# Substitutions in a minibinder against adenosylcobinamide kinase

The surface that this binder came to cover lay mostly toward the C-terminal end of adenosylcobinamide kinase from a Lachnospiraceae bacterium. It consisted of strands bordered by loops and helices, with both nonpolar and charged side chains. All structures and binding effects described here were computed, not measured.

The target sequence, possibly a single domain, was: MKILICGGSKSGKSAFAERIALLLSSPHYYVATMIATDEEDRDRIRRHKGRRSGLSFQTVEQGRDLTRALEQREKEGTFLVEAMTSLLANEMFGSGSYDPEAGERVWEDLETFLREVEHVVLVFDSLYSDTTKLDEGSESFRRALAQLQICAAKSCDLCIEVCLGEAVVWKGRMEWDALCKEMDGGKGMSPGCGG

The 93-residue starting minibinder was: RRLEEAVEAAEELASDDDDDNALDRLEAAVDAFWEALLEELDDDDDDDDRERRRRLYRASLRIARRAYERGYPVGEALEILSGIFLRFLELNV

Backbone model:
Amino acid sequence: MKILICGGSKSGKSAFAERIALLLSSPHYYVATMIATDEEDRDRIRRHKGRRSGLSFQTVEQGRDLTRALEQREKEGTFLVEAMTSLLANEMFGSGSYDPEAGERVWEDLETFLREVEHVVLVFDSLYSDTTKLDEGSESFRRALAQLQICAAKSCDLCIEVCLGEAVVWKGRMEWDALCKEMDGGKGMSPGCGG
Amino acid sequence: RRLEEAVEAAEELASDDDDDNALDRLEAAVDAFWEALLEELDDDDDDDDRERRRRLYRASLRIARRAYERGYPVGEALEILSGIFLRFLELNV
Repeated sequence: MKILICGGSKSGKSAFAERIALLLSSPHYYVATMIATDEEDRDRIRRHKGRRSGLSFQTVEQGRDLTRALEQREKEGTFLVEAMTSLLANEMFGSGSYDPEAGERVWEDLETFLREVEHVVLVFDSLYSDTTKLDEGSESFRRALAQLQICAAKSCDLCIEVCLGEAVVWKGRMEWDALCKEMDGGKGMSPGCGG
Repeated sequence: RRLEEAVEAAEELASDDDDDNALDRLEAAVDAFWEALLEELDDDDDDDDRERRRRLYRASLRIARRAYERGYPVGEALEILSGIFLRFLELNV
């Protein structure tokens, strides 16, 4: 099953994505795409690792070249990619200069990744809420990310936006209803199941 | 376009300082976004499309209430809500 999850920084999307991925087939891989460049980045990485403490994820550090995360891994398992936003940023700016072809390259890598892996959960930061004009580099990144998200959504079975802990289902209602039953294996639905 | 006008009107209202009516303002904004959305979309008789629209509206009301309960600034909550409706429109046009 191919799942896209997006939302803002305060949405709870990361914890939600982890919960969804753990419902899918073992083994569970966490594809960490953030590359630490300063102390703020290191703090973010520590928080993510702390959240995963006691969970069954195997961490795969892959800041670029997404398809390499598949090397010597069980493709019948589940891959949680967190986040496509950082991956695109690394590919676009990580060589010290702006790469205008990074968006297309990342899409080609992602398309290959989606074909070869049985289960995947893709995490995107939401860009749709911002109307602020950006400088040329930041605007190019925003456009490339939006295009990447649209292309990825077309290839996914289930597309969800997480807003304040509420899941809004854009695509794949049947797949979502099945996952909600698994999450509610005791009682009551997750707060986000209404969307 | 109508949805964008509704978003701009809601953001102007959100700049007011009346915190006592924050939930009412958020719910009124959801109603305005909903009405604008319905005018932009073809009113086709497909039951799945109508059900999906109703689910969007109900989820948006829950999001508005949750933002109020958590003490979110009205402007931030409106940005989240308007984004939901704009994304729905783009994916269904």

The starting design could not be placed reliably on the target. A script chose the substitutions, and each candidate was built from and compared with the best design so far.

## 1. Helix 3 and the following loop

Arg55His/Leu56Tyr/Ala59His/Tyr72Asp was disfavored by the calculation. The candidate put three rings on binder helix 3 and an acid in the next loop. Its placement was as uncertain as before, so no contact could explain the decline, and the starting design was kept.

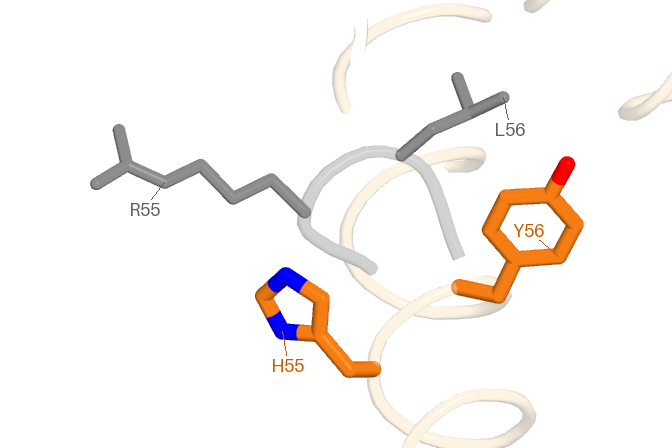
Leu56Tyr and Arg55His, with the old binder laid onto the new pose, old side chains gray and new ones orange; target residues, blue in these close-ups, are too distant to appear. Only one of the repeated predictions is pictured each time, with dashes for its possible hydrogen bonds; the text counts only contacts that most of the models share.

## 2. Charged residues of helix 4

Glu76Asp/Glu79Ser/Arg87Ile was predicted to diminish binding. It shortened one acid and removed two charges from binder helix 4. Again neither design had a trustworthy position on the target, leaving the cause unclear, and the substitutions were dropped.

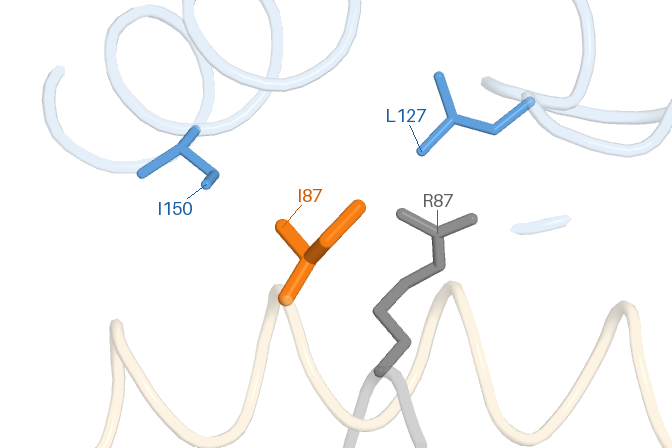
Arg87Ile near target Leu127 and Ile150, with the old binder laid onto the new pose.

## 3. One position on each of helices 3 and 4

Arg52Glu/Leu91Ile was expected to enhance affinity, and this candidate became the best design so far. A defined interface now appeared. On helix 3, Glu52 formed a salt bridge with target Arg173, which the original arginine might have repelled. On helix 4, Ile91 rested against target Ala153, Trp170 and Lys171, a plausible setting for a branched nonpolar side chain. Since the substitutions arrived together, neither could be credited alone.

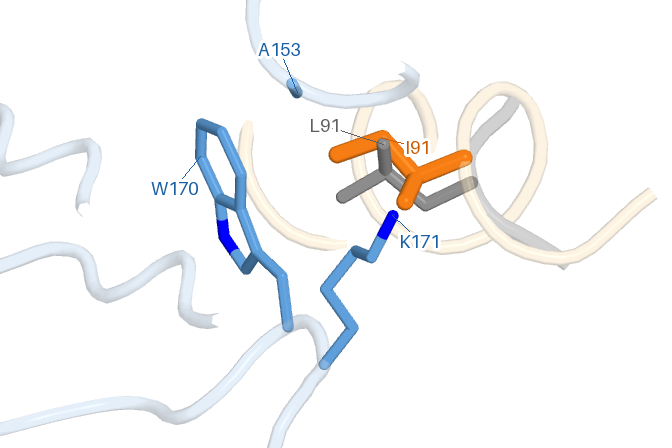
Leu91Ile beside target Ala153, Trp170 and Lys171, with the old binder laid onto the new pose.

## 4. Positions 72 and 80

The calculation strongly disfavored Tyr72Gln/Ile80Phe. Binder Tyr72, in a loop, had lain against target Leu164, while Ile80 on helix 4 had met target Tyr128 and Cys163. Afterward the binder could no longer be placed with confidence. A rigid phenyl ring may have fitted poorly at 80, or glutamine may have covered the leucine less well. Neither was kept.

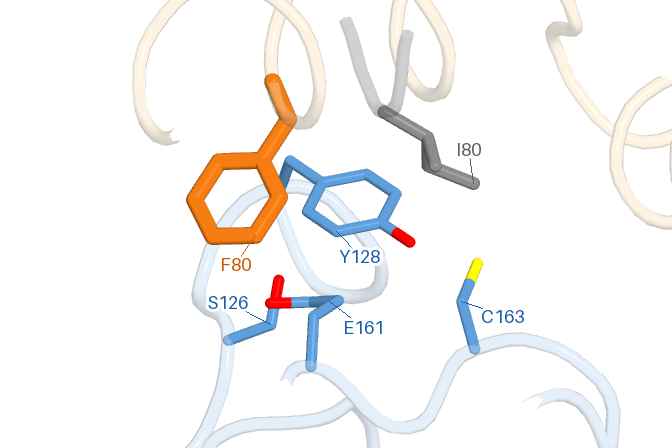
Ile80Phe among target Ser126, Tyr128, Glu161 and Cys163.

## 5. Positions 59 and 80

Ala59Pro/Ile80Val was predicted to diminish binding sharply and was discarded. Binder Ala59 had only grazed target Glu166 and Val168, but proline lacks the backbone NH needed for helical hydrogen bonding and may have distorted helix 3. Valine also offered less reach than Ile80 toward target Tyr128 and Cys163. Either could explain why the binding arrangement became uncertain.

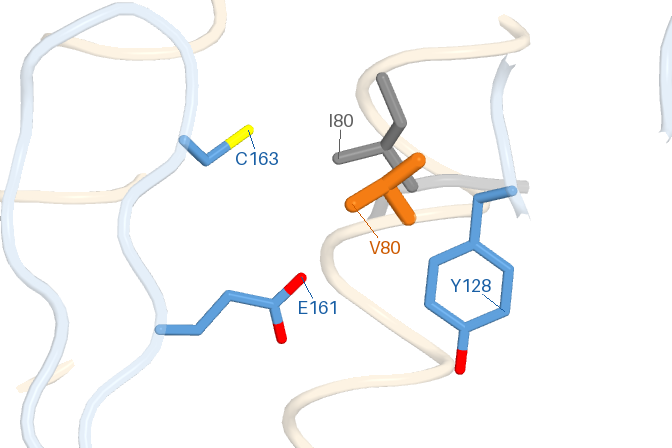
Ile80Val near target Tyr128, Glu161 and Cys163.

## 6. Positions 70, 84 and 88

A large reduction in affinity was expected for Arg70Ser/Ile84Lys/Phe88Val, which was rejected. Binder Arg70 had leaned on target Leu164, Ile84 had covered target Cys163, and Phe88 had brushed target Val169 and Trp170. No dependable placement survived. Shrinking two side chains and putting a charge against a largely nonpolar patch were all plausible costs, though they could not be separated.

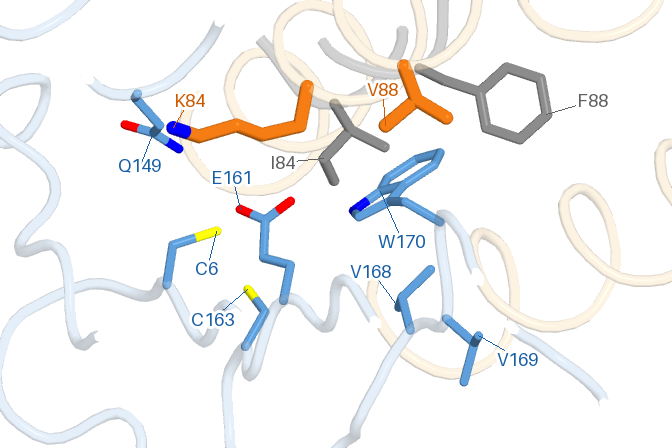
Ile84Lys and Phe88Val near target residues including Glu161, Cys163, Val168, Val169 and Trp170.

## 7. Positions 56 and 88

Leu56Ser/Phe88Tyr was predicted to leave binding essentially unchanged. Binder Tyr88 sat more firmly against target Val169 and Trp170 than phenylalanine had. Ser56, like the leucine, skimmed target Val168, and it also brushed target Val169 and Arg173. Elsewhere, binder Arg55 gained a salt bridge to target Asp177, and Ile84 reached target Glu161. These added contacts brought no net benefit, so the best design so far stood.

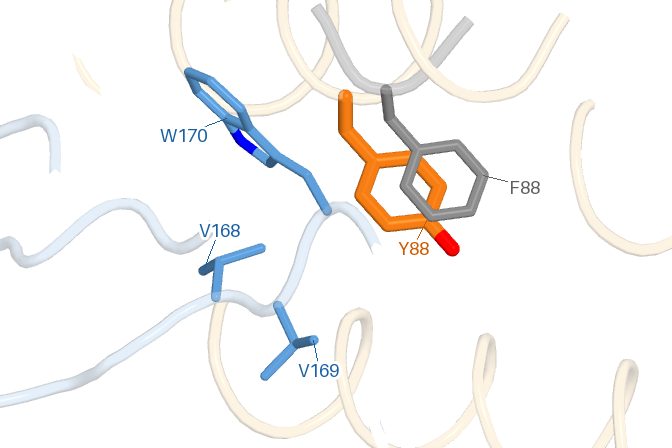
Phe88Tyr beside target Val168, Val169 and Trp170.

## 8. Helices 3 and 4 and their connecting loop

Ala59Thr/Tyr72Leu/Ile80Arg/Phe88Tyr was favored by the calculation, and all four substitutions were carried forward. Binder Tyr88 settled against target Trp170, while Thr59 added target Ala167 to the light contacts alanine had made with Glu166 and Val168. Arg80 kept the contact with target Cys163, probably through its long aliphatic stem, but gave up Tyr128. Leu72 met target Leu164 more loosely than tyrosine had, and binder Ile91 lost target Lys171.

The contacts were thus a mixed picture that singled out no cause. Phe88Tyr had already appeared without a gain, though with a different partner.

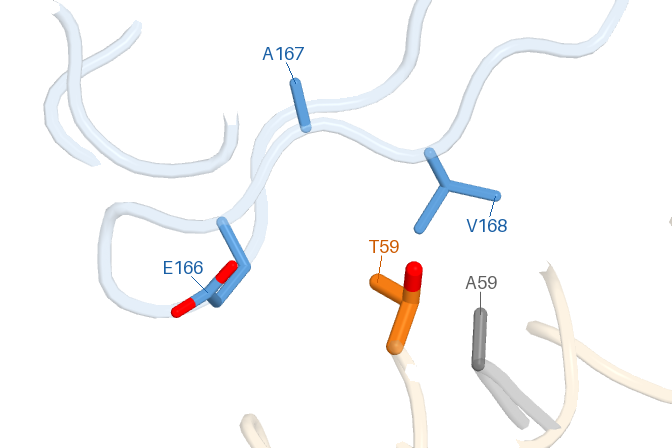
Ala59Thr next to target Glu166, Ala167 and Val168.

## 9. Positions 63 and 87

Ile63Val/Arg87Val was expected to reduce affinity greatly and was set aside. On helix 3, Ile63 had contacted target Cys163 and Glu166. On helix 4, Arg87 had paired with target Glu161 while lying against Trp170. The candidate lost its well-defined position, perhaps because valine was shorter at both sites and could not supply the salt bridge.

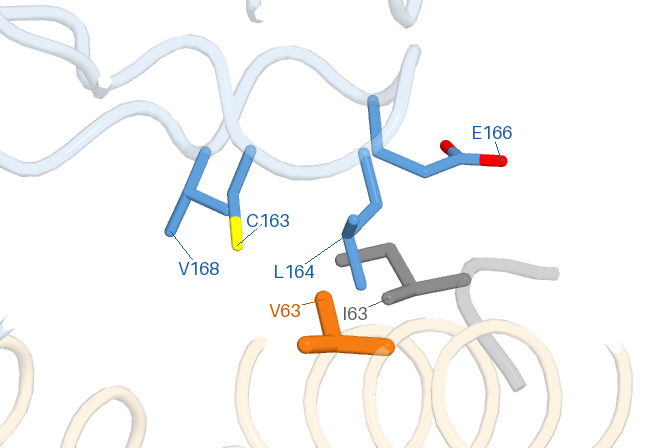
Ile63Val near target Cys163, Leu164, Glu166 and Val168.

## 10. Helices 2 and 3

Ala22Arg/Asp49Ala was predicted to boost binding, making this candidate the best design so far. Neither binder position, 22 on helix 2 or 49 on helix 3, touched the target consistently before or after. The contacts therefore offered no explanation, although easing the binder's excess negative charge might have helped indirectly.

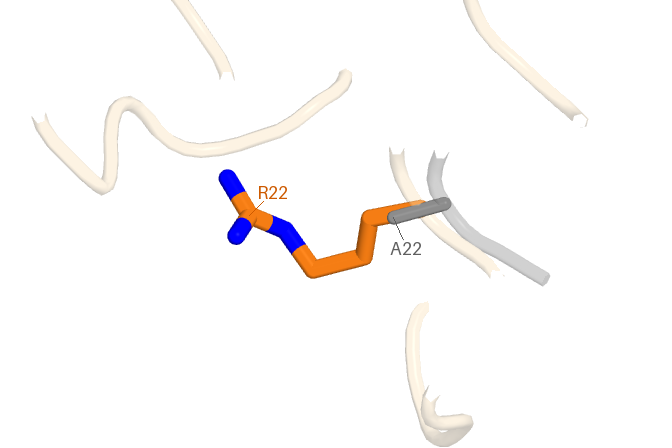
Ala22Arg, with no target residue close enough to be drawn.

## 11. Loop positions

The calculation favored Arg2Thr/Asp20Pro/Asp42Ser, and all three were retained. These binder loop positions made no lasting contact with the target in either form, yet the interface shifted. Binder Glu79 came to rest on target Tyr128, and Glu76 moved against target Asp130 despite their like charges. Binder Arg55 and Leu56 lost target Gly195 and Trp170, respectively, and Arg70 lost its hydrogen bond to the backbone of target Leu164. Any benefit was probably indirect, perhaps through loop shape.

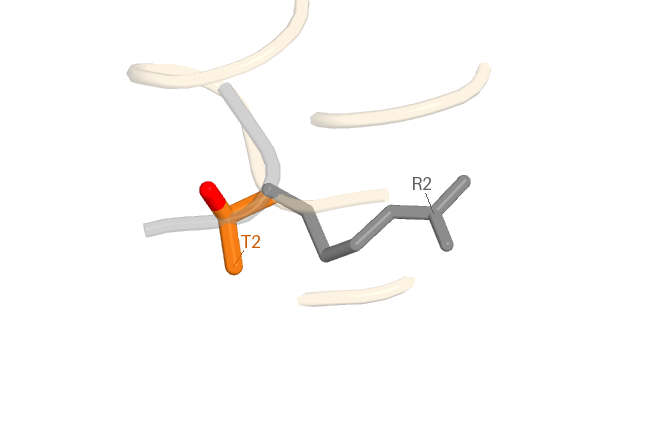
Arg2Thr, with the old binder laid onto the new pose and no target residue close enough to be drawn.

## 12. Positions 52, 56, 70 and 76

Glu52His/Leu56Gln/Arg70Pro/Glu76Arg was heavily disfavored by the calculation and was not adopted. Histidine replaced the binder's acidic partner for target Arg173, glutamine replaced a leucine that grazed target Val168, and proline entered helix 3 where Arg70 had met target Leu164. Arg76 might in principle have suited target Asp130 better than glutamate, but with the binder's placement now unreliable, any such benefit was hidden.

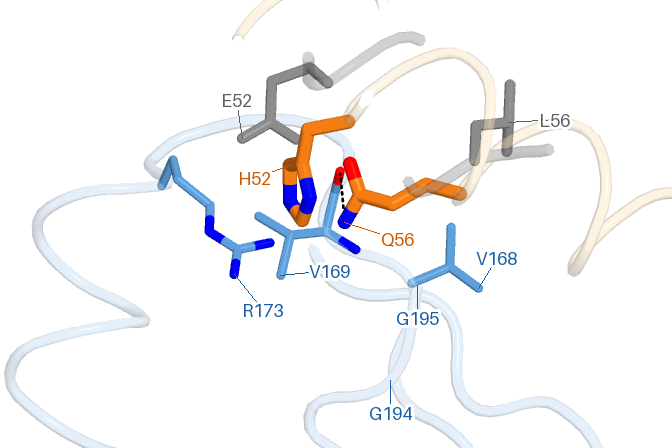
Glu52His and Leu56Gln near target Val168, Val169, Arg173, Gly194 and Gly195.

## 13. Positions 46, 56 and 93

For Asp46Ser/Leu56Phe/Val93Ser, binding was predicted to diminish steeply, so the best design so far remained. Binder loop positions 46 and 93 had no consistent target contact either way, while Phe56 pressed more closely on target Val168 than leucine had. However, binder Glu76 and Glu79 drew away from target Asp130, and Arg80 lost a salt bridge it had by then formed with that residue. The larger ring may have shifted the binder, though it was not tested alone.

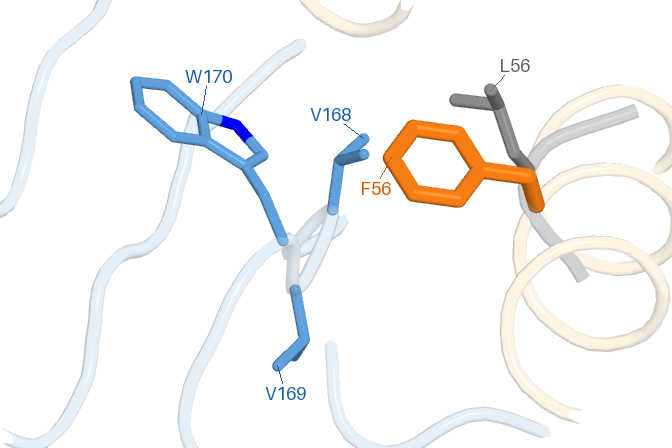
Leu56Phe beside target Val168, Val169 and Trp170.

## 14. Arginines of helix 4

Arg80His/Arg87Trp was expected to reduce affinity substantially and was discarded. Binder His80 still met target Cys163 but lost Tyr128 and the salt bridge to Asp130. Trp87 kept target Trp170 and reached Gln149 and Ile150, at the cost of the salt bridge to Glu161. Binder Glu76 also left target Asp130, and Glu79 lost its hydrogen bond to the backbone of target Ser129. Extra aromatic contact apparently did not make up for the lost polar interactions.

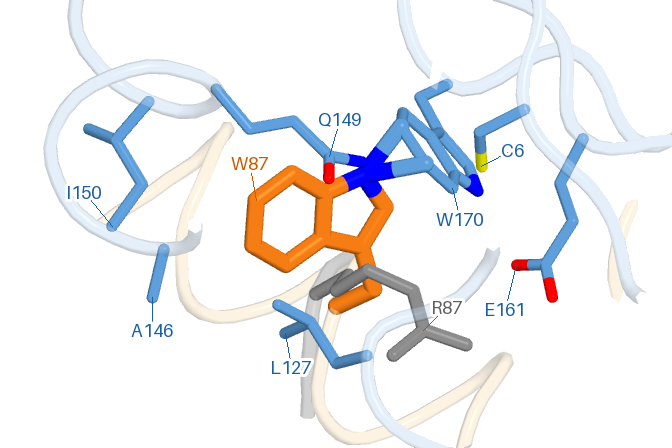
Arg87Trp among target residues including Gln149, Ile150, Glu161 and Trp170.

## 15. Arginines of helix 3

Arg62Lys/Arg66Tyr was strongly disfavored by the calculation and was not kept. Both binder arginines had formed salt bridges with target Glu166, and Arg66 had also lain against target Leu164 and hydrogen-bonded to its backbone. Lysine preserved the charge but not arginine's broad hydrogen-bonding group, while tyrosine preserved neither. This may be why no convincing placement remained.

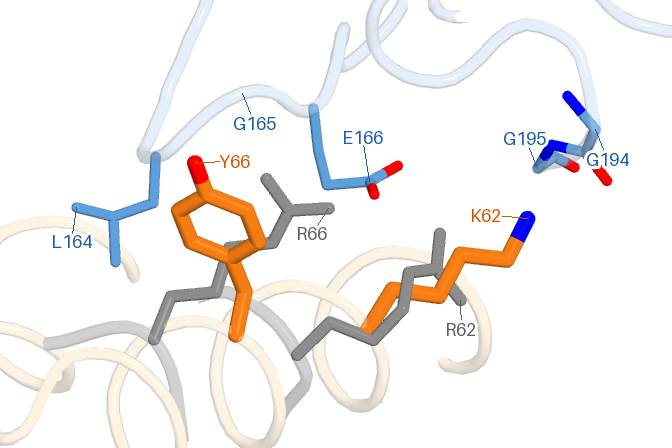
Arg66Tyr and Arg62Lys near target Leu164, Gly165 and Glu166.

## The resulting design

Candidate 11 was the best overall, combining the substitutions of candidates 3, 8, 10 and 11. It was predicted to bind far better than the starting design, with a confidently modelled interface.

Its sequence was: RTLEEAVEAAEELASDDDDPNRLDRLEAAVDAFWEALLEELSDDDDDDAREERRRLYRTSLRIARRAYERGLPVGEALERLSGIFLRYLEINV

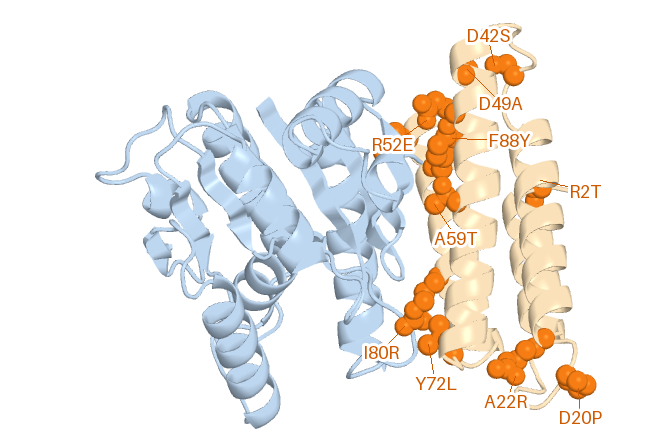
The final complex, with the target pale blue, the binder pale orange and side chains that differ from the start as orange spheres.

## What the predictions favored for this target

Binder helices 3 and 4 carried the interface, and the predictions favored long side chains with charges opposite to the target's. Binder Glu52 paired with target Arg173, Arg62 and Arg66 with Glu166, Arg80 with Asp130, and Arg87 with Glu161.

Nonpolar contact complemented these pairs. Binder Ile63 and Ile84 covered target Cys163, Arg70 lay against Leu164, and aromatic Tyr88 and aliphatic Ile91 met Trp170. A small threonine fitted at binder position 59, beside target Glu166, and binder Glu79 hydrogen-bonded to target Ser129.

The predictions argued against giving up the salt bridges, putting proline in helix 3, shortening side chains at binder positions 63, 70 or 88, adding a charge at 84, or placing rings at 56 or 80. Since every candidate combined substitutions, these preferences remained inferences. Additional contacts did not guarantee better predicted binding, and positions away from the interface also appeared to matter.